# Antibody Fv design against photosystem II assembly factor Psb28

Target, Psb28: MGAMAEIQFIRGINEEVVPDVRLTRARDGSSGQAMFYFDNPKIVQEGNLEVTGMYMVDEEGEIVTRDVNAKFINGQPVAIEATYTMRSPQEWDRFIRFMDRYAASHGLGFQKSENS

Starting Fv, with heavy (HC) and light (LC) chains each numbered sequentially: VH: QVQLQQSDAELVKPGASVKISCKASGYIYTGDEMHWAKQKPEQGLEWIGYIDLDDGDTKYNEKFKGKATLTADKSSSTAYMQLNSLTSEDSAVYFCKRLYKNHWGQGTTLTVSS VL: DIQMTQSPASLSVSVGETVTITCRASENINNFLAWYQQKQGKSPQLLVYAEPPRVDGVPSRFSGSGSGTQYSLKINSLQSEDFGSYYCQHLYYDPLTFGGGTRLEIK

All structures and binding effects described here are computed predictions, not measurements.

## Trial 1

The starting design, the first reference, receives HC Y29I, LC Y92N and LC D94W. HC Tyr29 lies against target Leu23, Ile96 and Met99 and hydrogen-bonds to Asp100. LC Tyr92 covers target Gly29 and Ser30, and LC Asp94 forms a salt bridge with target Arg25.

The variant is predicted to bind far worse and is dropped. It has no reliable pose, but losing both a hydrogen bond and a charge pair is a plausible cost.

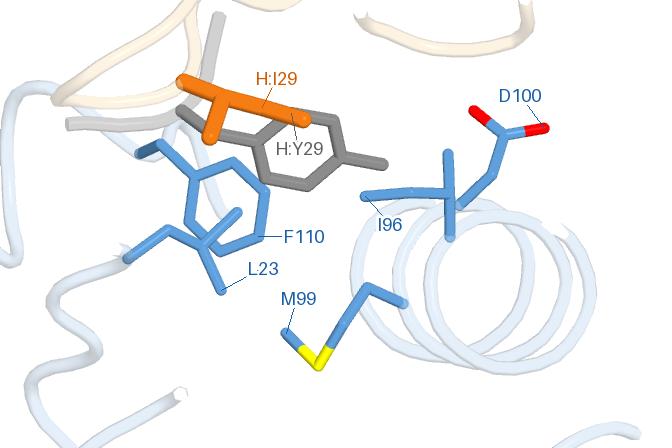
HC Y29I with target Leu23, Ile96, Met99 and Asp100, showing the old side chain in gray, the new in orange and target residues in blue. Here and below, any dashes link polar atoms that lie close in one sampled model; the description keeps to bonds found in a majority of the models.

## Trial 2

HC T30I changes a residue that contacts target Arg22 and shares a backbone hydrogen bond with Leu23. HC H35D changes one that grazes target Arg25.

Predicted binding is far worse, so the reference stands. The placement is uncertain, and the old contacts do not explain so large a loss.

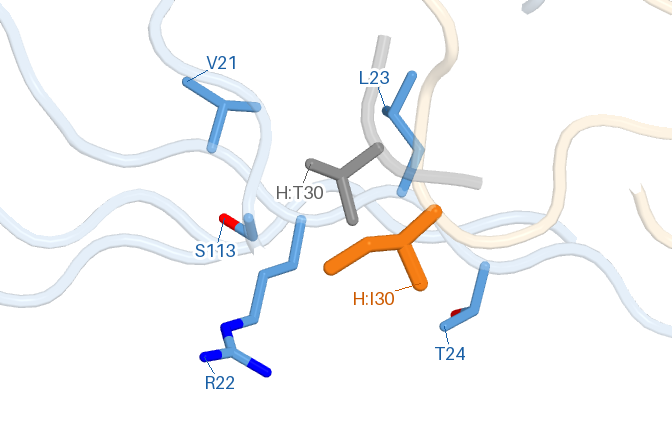
HC T30I with target Val21, Arg22 and Leu23.

## Trial 3

The mutations are HC G26Y, HC D54R and LC D94Y. HC Gly26 brushes target Phe110, while HC Asp54 and LC Asp94 pair with target Arg22 and Arg25, respectively.

This set is predicted to bind far worse and is discarded. No dependable pose emerges. Removing both acids, and putting a positive charge near target Arg22, probably suits this basic strand poorly.

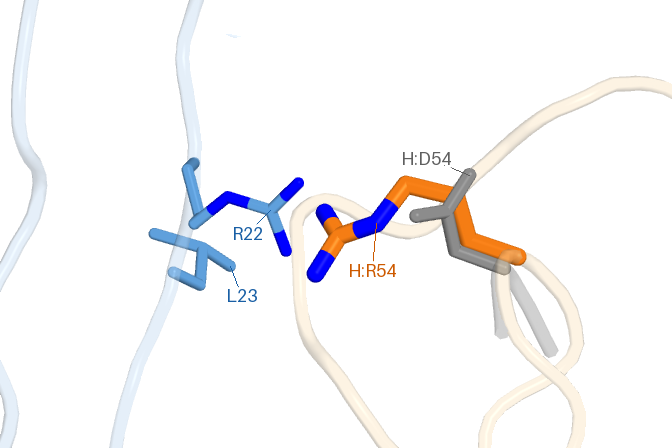
HC D54R, overlaid on the reference pose, with target Arg22 and Leu23.

## Trial 4

HC Y27N, LC Y49F and LC Y92A replace three tyrosines. HC Tyr27 rests on target Ala103 and Leu108, and LC Tyr92 on target Gly29 and Ser30. LC Tyr49 meets target Pro89, Gln90 and Asp93, hydrogen-bonding to the last.

The prediction is for worse binding, and the reference stays. Although the pose is unresolved, the loss of two rings and the hydroxyl that could bond to target Asp93 may be responsible.

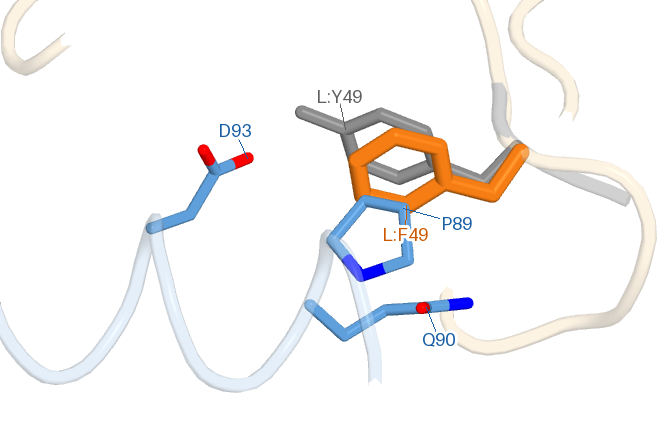
LC Y49F, overlaid on the reference pose, with target Pro89, Gln90 and Asp93.

## Trial 5

This trial combines HC Y29R, HC L99D and LC F32W. HC Tyr29 occupies the target's Leu23, Ile96 and Met99 patch, and HC Leu99 leans on target Arg25. LC Phe32 contacts target Ser30, Arg87, Ser88, Pro89 and Trp92.

The variant is predicted to bind worse and is not kept. Its position is uncertain. Charges at two sites of nonpolar packing could account for the loss, masking any effect of the tryptophan.

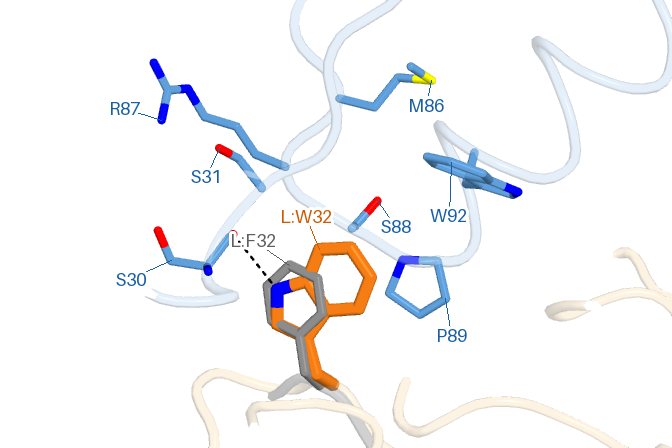
LC F32W with target Ser30, Arg87, Ser88, Pro89 and Trp92.

## Trial 6

HC Y27N is now joined by LC F32L and LC E51Q. HC Tyr27 covers target Ala103 and Leu108, LC Phe32 sits by target Pro89 and Trp92, and LC Glu51 only skims target Gln90.

Modelled binding is far worse, leaving the reference unchanged. There is no trustworthy pose, but smaller side chains probably cannot cover what the two rings do.

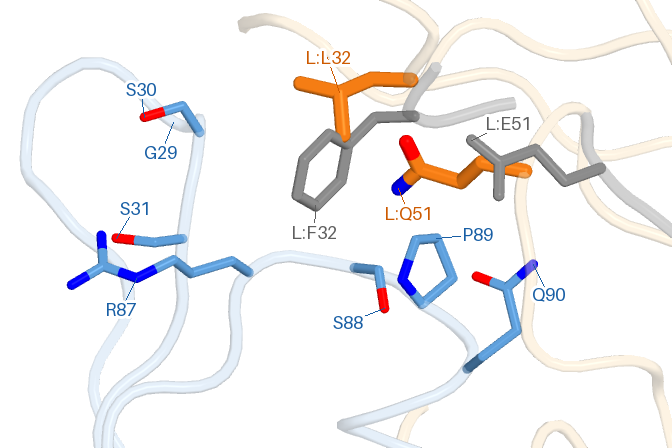
LC F32L and E51Q, overlaid on the reference pose, with target Ser30, Arg87, Pro89 and Gln90.

## Trial 7

LC Y49V, Y92T and Y93R come together. LC Tyr49 hydrogen-bonds to target Asp93, LC Tyr92 lies over target Gly29 and Ser30, and LC Tyr93 lightly touches target Asp28 and Gly29.

The combination is predicted to bind far worse and is set aside. With no settled pose, lost aromatic surface and the missing bond to target Asp93 are only tentative explanations.

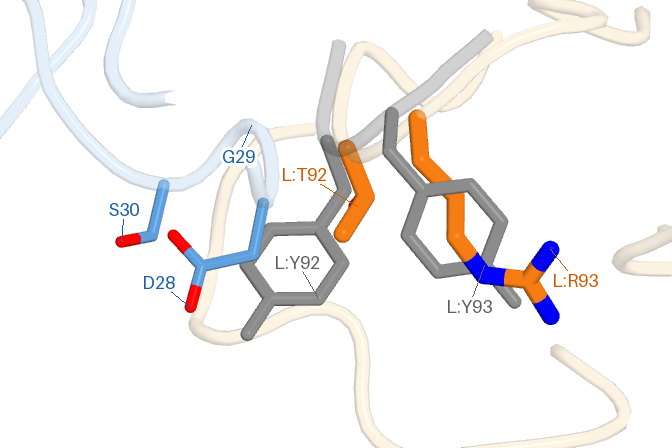
LC Y92T and Y93R, overlaid on the reference pose, with target Asp28, Gly29 and Ser30.

## Trial 8

HC K101T is paired with LC F32W. HC Lys101 contacts target Ile96 and forms a salt bridge with Asp100. LC Phe32 lies between target Ser30 and the stretch from Arg87 to Trp92.

The pair is predicted to bind far better and becomes the reference. HC Thr101 keeps the contact with target Ile96, while HC Arg98 takes over the salt bridge. LC Trp32 keeps most of the old contacts, exchanging target Ser30 for Ser31. HC Tyr100 moves from target Leu23 and Ile96 toward Pro89. The larger indole may fill its site better, and the shorter threonine may make room for HC Arg98, but neither is tested alone.

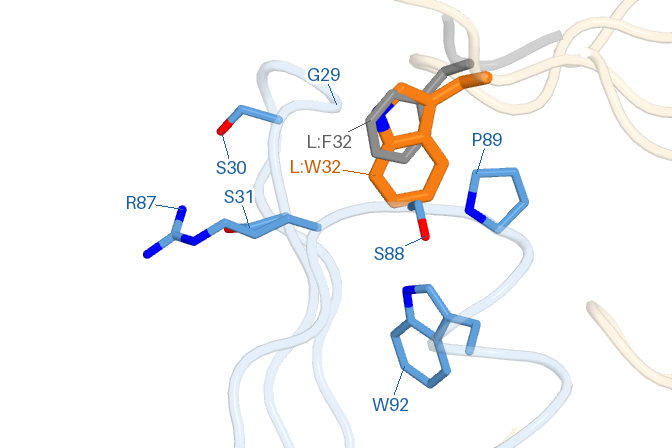
LC F32W with target Ser31, Arg87, Ser88, Pro89 and Trp92.

## Trial 9

The new reference receives HC I28E, HC Y100H and LC L33Q. HC Ile28 has no steady target contact, HC Tyr100 nestles against target Arg25, Pro89 and Trp92, and LC Leu33 grazes target Pro89.

Far worse binding is predicted, and the mutations are dropped. The pose is unreliable. Histidine may be too small and polar here, and glutamine may disturb an LC position that normally supports its loop.

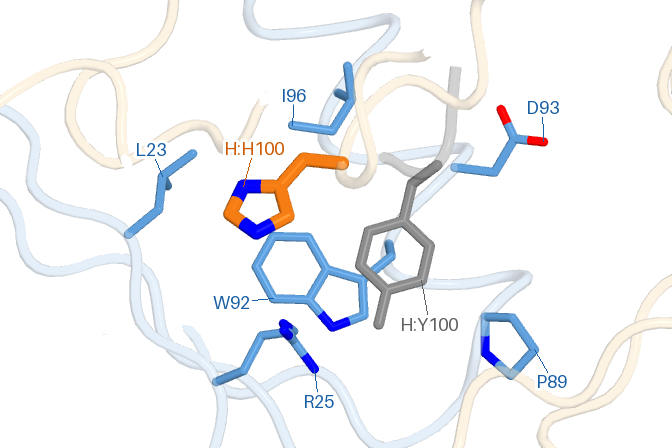
HC Y100H, overlaid on the reference pose, with target Arg25, Pro89 and Trp92.

## Trial 10

The mutations are HC T30V, LC Y49V and LC P52S. HC Thr30 contacts target Arg22 and the Leu23 backbone. LC Tyr49 engages target Pro89, Gln90 and Asp93, and LC Pro52 brushes target Gln90.

The variant is predicted to bind worse, so the reference holds. HC Val30 slips along the target strand, touching Asp20 and bonding to the Val21 backbone. HC Tyr27 loses target Ala103 and Leu108, though HC Ile28 picks up Met99 and Ala103. LC Val49 reaches only target Pro89, and LC Ser52 has no steady partner. The slipped loop and the lost bond to target Asp93 probably both matter.

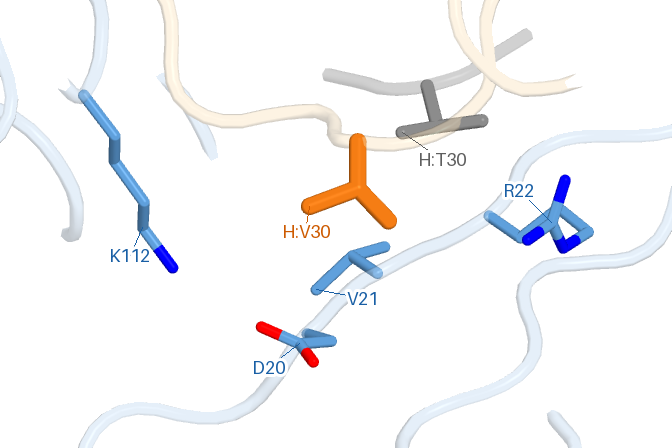
HC T30V with target Asp20, Val21 and Arg22.

## Trial 11

HC Y29L accompanies HC N102P. In this reference, HC Tyr29 lies against target Val21, Leu23 and Met99 and hydrogen-bonds to the Met99 backbone. HC Asn102 makes no lasting target contact.

Predicted binding is worse, and the pair is not kept. HC Leu29 retains the nonpolar contacts without the hydrogen bond, and HC Pro102 stays clear of the target. Either the missing bond or proline's constraint on CDR-H3 could be the cause.

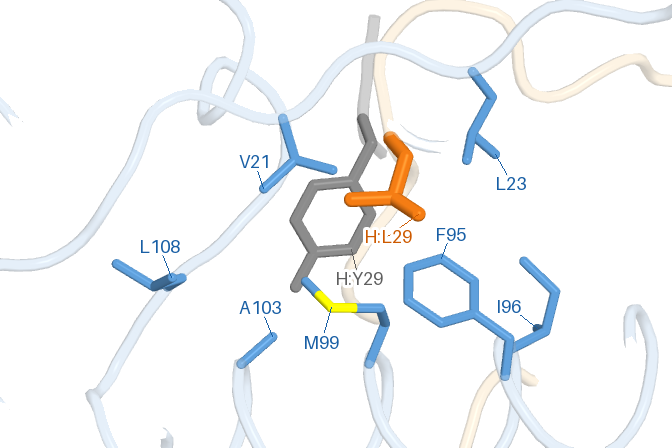
HC Y29L with target Val21, Leu23 and Met99.

## Trial 12

HC Y29L returns with HC D54G and LC P52G. HC Tyr29 sits on target Val21, Leu23 and Met99, HC Asp54 no longer has a steady target partner, and LC Pro52 skims target Gln90.

This variant is predicted to bind better and takes over as the reference. HC Leu29 holds the same hydrophobic patch, neither glycine adds a contact, and LC Trp32 gains target Ser30. The glycines may let their loops settle, though the contacts say little. Leucine is evidently tolerated, which casts suspicion on the proline in trial 11.

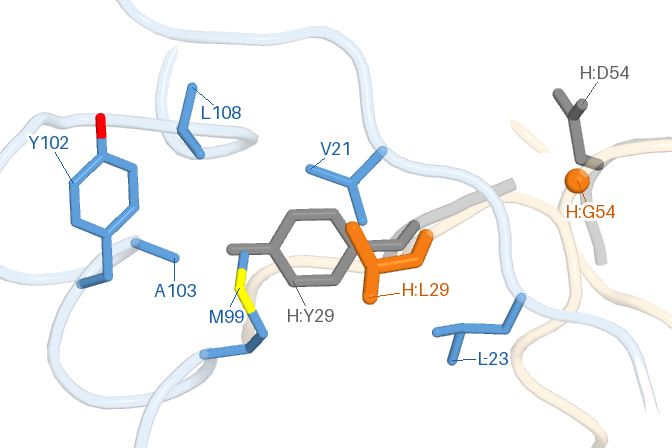
HC Y29L and D54G with target Val21, Leu23 and Met99.

## Trial 13

This trial tests HC T30P, HC N102P and LC Y93S. HC Thr30 meets target Arg22 and the Leu23 backbone, HC Asn102 has no steady partner, and LC Tyr93 lightly touches target Arg27, Asp28 and Gly29.

Predicted binding is about the same, so the reference stays. HC Pro30 keeps both contacts, HC Pro102 grazes target Asp93, and LC Ser93 grazes target Arg27. LC Tyr92 gains a hydrogen bond to the target Asp28 backbone, and HC Asp32 reaches target Leu23. However, HC Tyr100 loses target Arg25, and LC Trp32 trades target Ser30 and Ser31 for Gly29. Gains and losses may cancel.

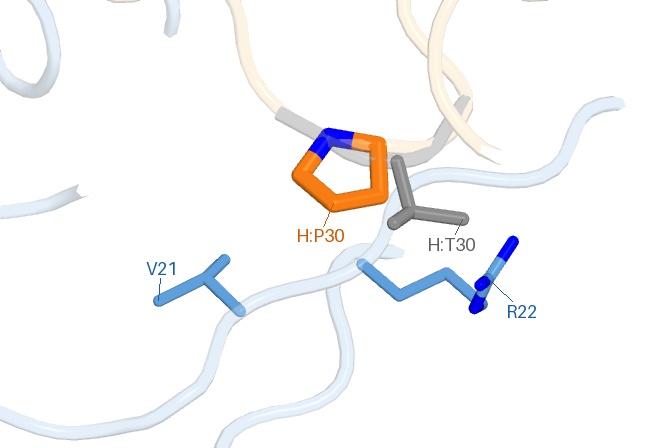
HC T30P with target Val21 and Arg22.

## Trial 14

HC Y27F, L29M and R98H are combined. HC Tyr27 rests on target Ala103 and Leu108, HC Leu29 on target Val21, Leu23 and Met99, and HC Arg98 pairs with target Asp100.

The result is predicted to bind far worse and is discarded. HC Phe27 and Met29 preserve their nonpolar contacts, with the ring also reaching target Met99. HC His98 loses the salt bridge, and HC Tyr100 swings from target Pro89 toward Leu23 and Ile96. The missing charge pair is the likeliest cause, since histidine is shorter and mostly neutral.

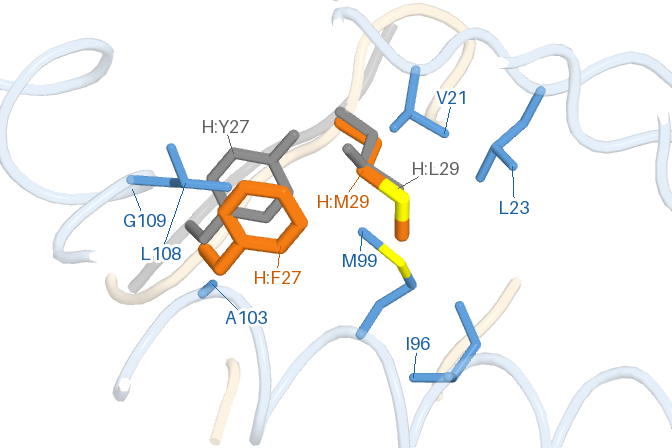
HC Y27F and L29M with target Val21, Leu23, Met99, Ala103 and Leu108.

## Trial 15

LC G52Y and L96R change residues that only brush target Gln90 and Arg25, respectively.

Modelled binding is far worse, and the reference is retained. The pose shifts, with LC Tyr52 against target Ser88 and Gln90 and LC Arg96 close to target Arg25. That arginine now touches LC Trp32 but loses its salt bridge with HC Glu33 and its contact with HC Leu99. Charge repulsion is the probable cause, although the bulky tyrosine may contribute.

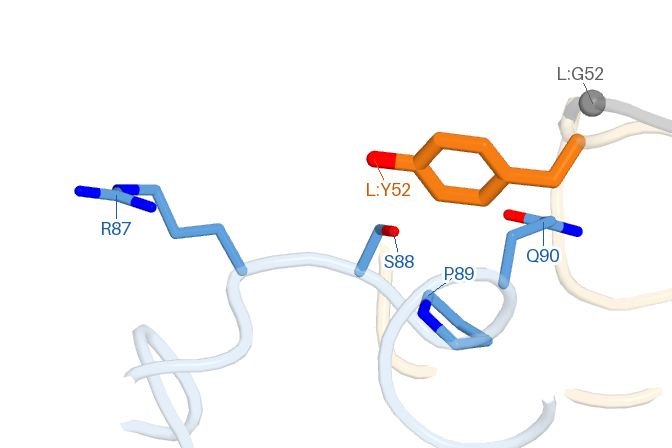
LC G52Y, with the reference binder overlaid on the new pose, beside target Ser88, Pro89 and Gln90.

## Trial 16

The mutations are HC D32S, E33P and Y100R. HC Asp32 skims target Leu23, HC Glu33 forms a salt bridge with target Arg25, and HC Tyr100 contacts target Arg25, Pro89 and Trp92.

The variant is predicted to bind far worse and is dropped. Its placement is uncertain, but removing acids and adding a positive charge near target Arg25 is probably unfavorable.

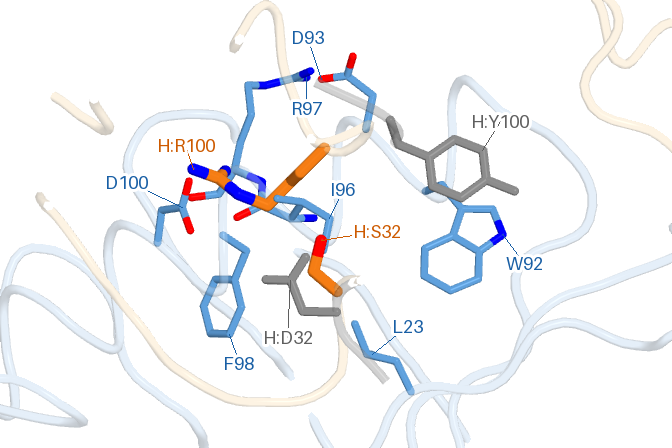
HC Y100R and D32S, overlaid on the reference pose, with target Leu23, Trp92, Asp93 and Ile96.

## Trial 17

HC T30P and LC Y93S come with HC L53M. HC Thr30 contacts target Arg22 and the Leu23 backbone, HC Leu53 has no steady target contact, and LC Tyr93 brushes target Arg27, Asp28 and Gly29.

Better binding is predicted, and this becomes the reference. HC Pro30 loses target Arg22 but keeps the backbone bond, presumably through its carbonyl. HC Met53 stays off the target, and LC Ser93 touches it only lightly. LC Trp32, Leu91 and Tyr92 gain target Gly29, Pro89 and Asp28, respectively, while LC Glu51 loses a hydrogen bond to target Gln90. A closer LC fit may explain the gain. The contrast with trial 13 could reflect either adding HC L53M or omitting HC N102P.

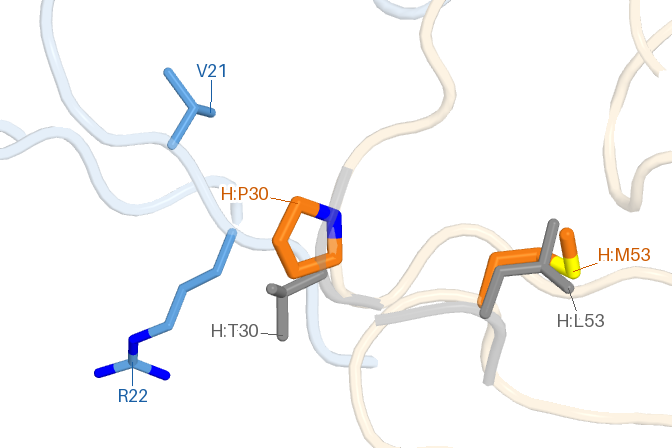
HC T30P and L53M with target Val21 and Arg22.

## Final design

The best design comes from trial 17 and is predicted to bind far better than the start, with a confidently modelled interface. It carries HC Y29L, T30P, L53M, D54G and K101T, and LC F32W, P52G and Y93S.

Final sequence: VH: QVQLQQSDAELVKPGASVKISCKASGYILPGDEMHWAKQKPEQGLEWIGYIDMGDGDTKYNEKFKGKATLTADKSSSTAYMQLNSLTSEDSAVYFCKRLYTNHWGQGTTLTVSS VL: DIQMTQSPASLSVSVGETVTITCRASENINNWLAWYQQKQGKSPQLLVYAEGPRVDGVPSRFSGSGSGTQYSLKINSLQSEDFGSYYCQHLYSDPLTFGGGTRLEIK

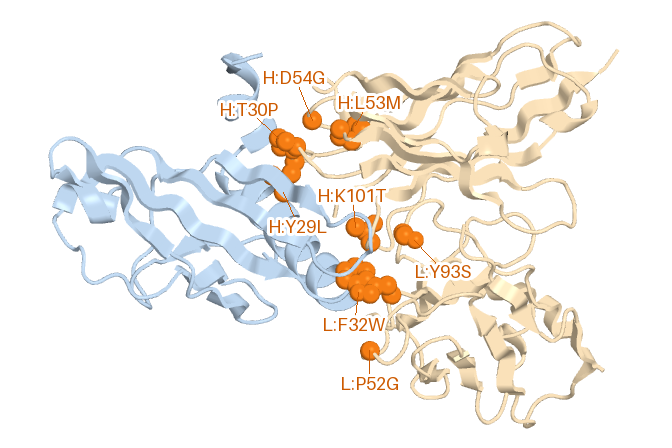
The final complex, with the target in pale blue, the binder in pale orange and side chains that differ from the start as orange spheres.

## What the target wants from a binder

The predictions favor complementary charges at two sites. Target Arg25 pairs with acids at HC 33 and LC 94, flanked by HC Leu99 and Tyr100. Target Asp100 pairs with a long basic side chain, here HC Arg98, while the small HC Thr101 touches target Ile96.

They also favor aromatic cover around target Pro89 and Trp92, from LC Trp32 and HC Tyr100. LC Tyr49 adds a hydroxyl for target Asp93, and LC Tyr92 lies along target Asp28 and Gly29. In CDR-H1, a ring at HC 27 suits target Ala103 and Leu108, and a hydrophobic residue such as leucine at HC 29 suits target Val21, Leu23 and Met99. HC 30, as threonine or proline, holds a backbone bond to target Leu23.

Because every trial combines mutations, these preferences are inferences. The predictions argue against positive charge near target Arg25, removing the salt bridges to Arg25 or leaving target Asp100 unpaired, and swapping the main interface rings for small or charged side chains.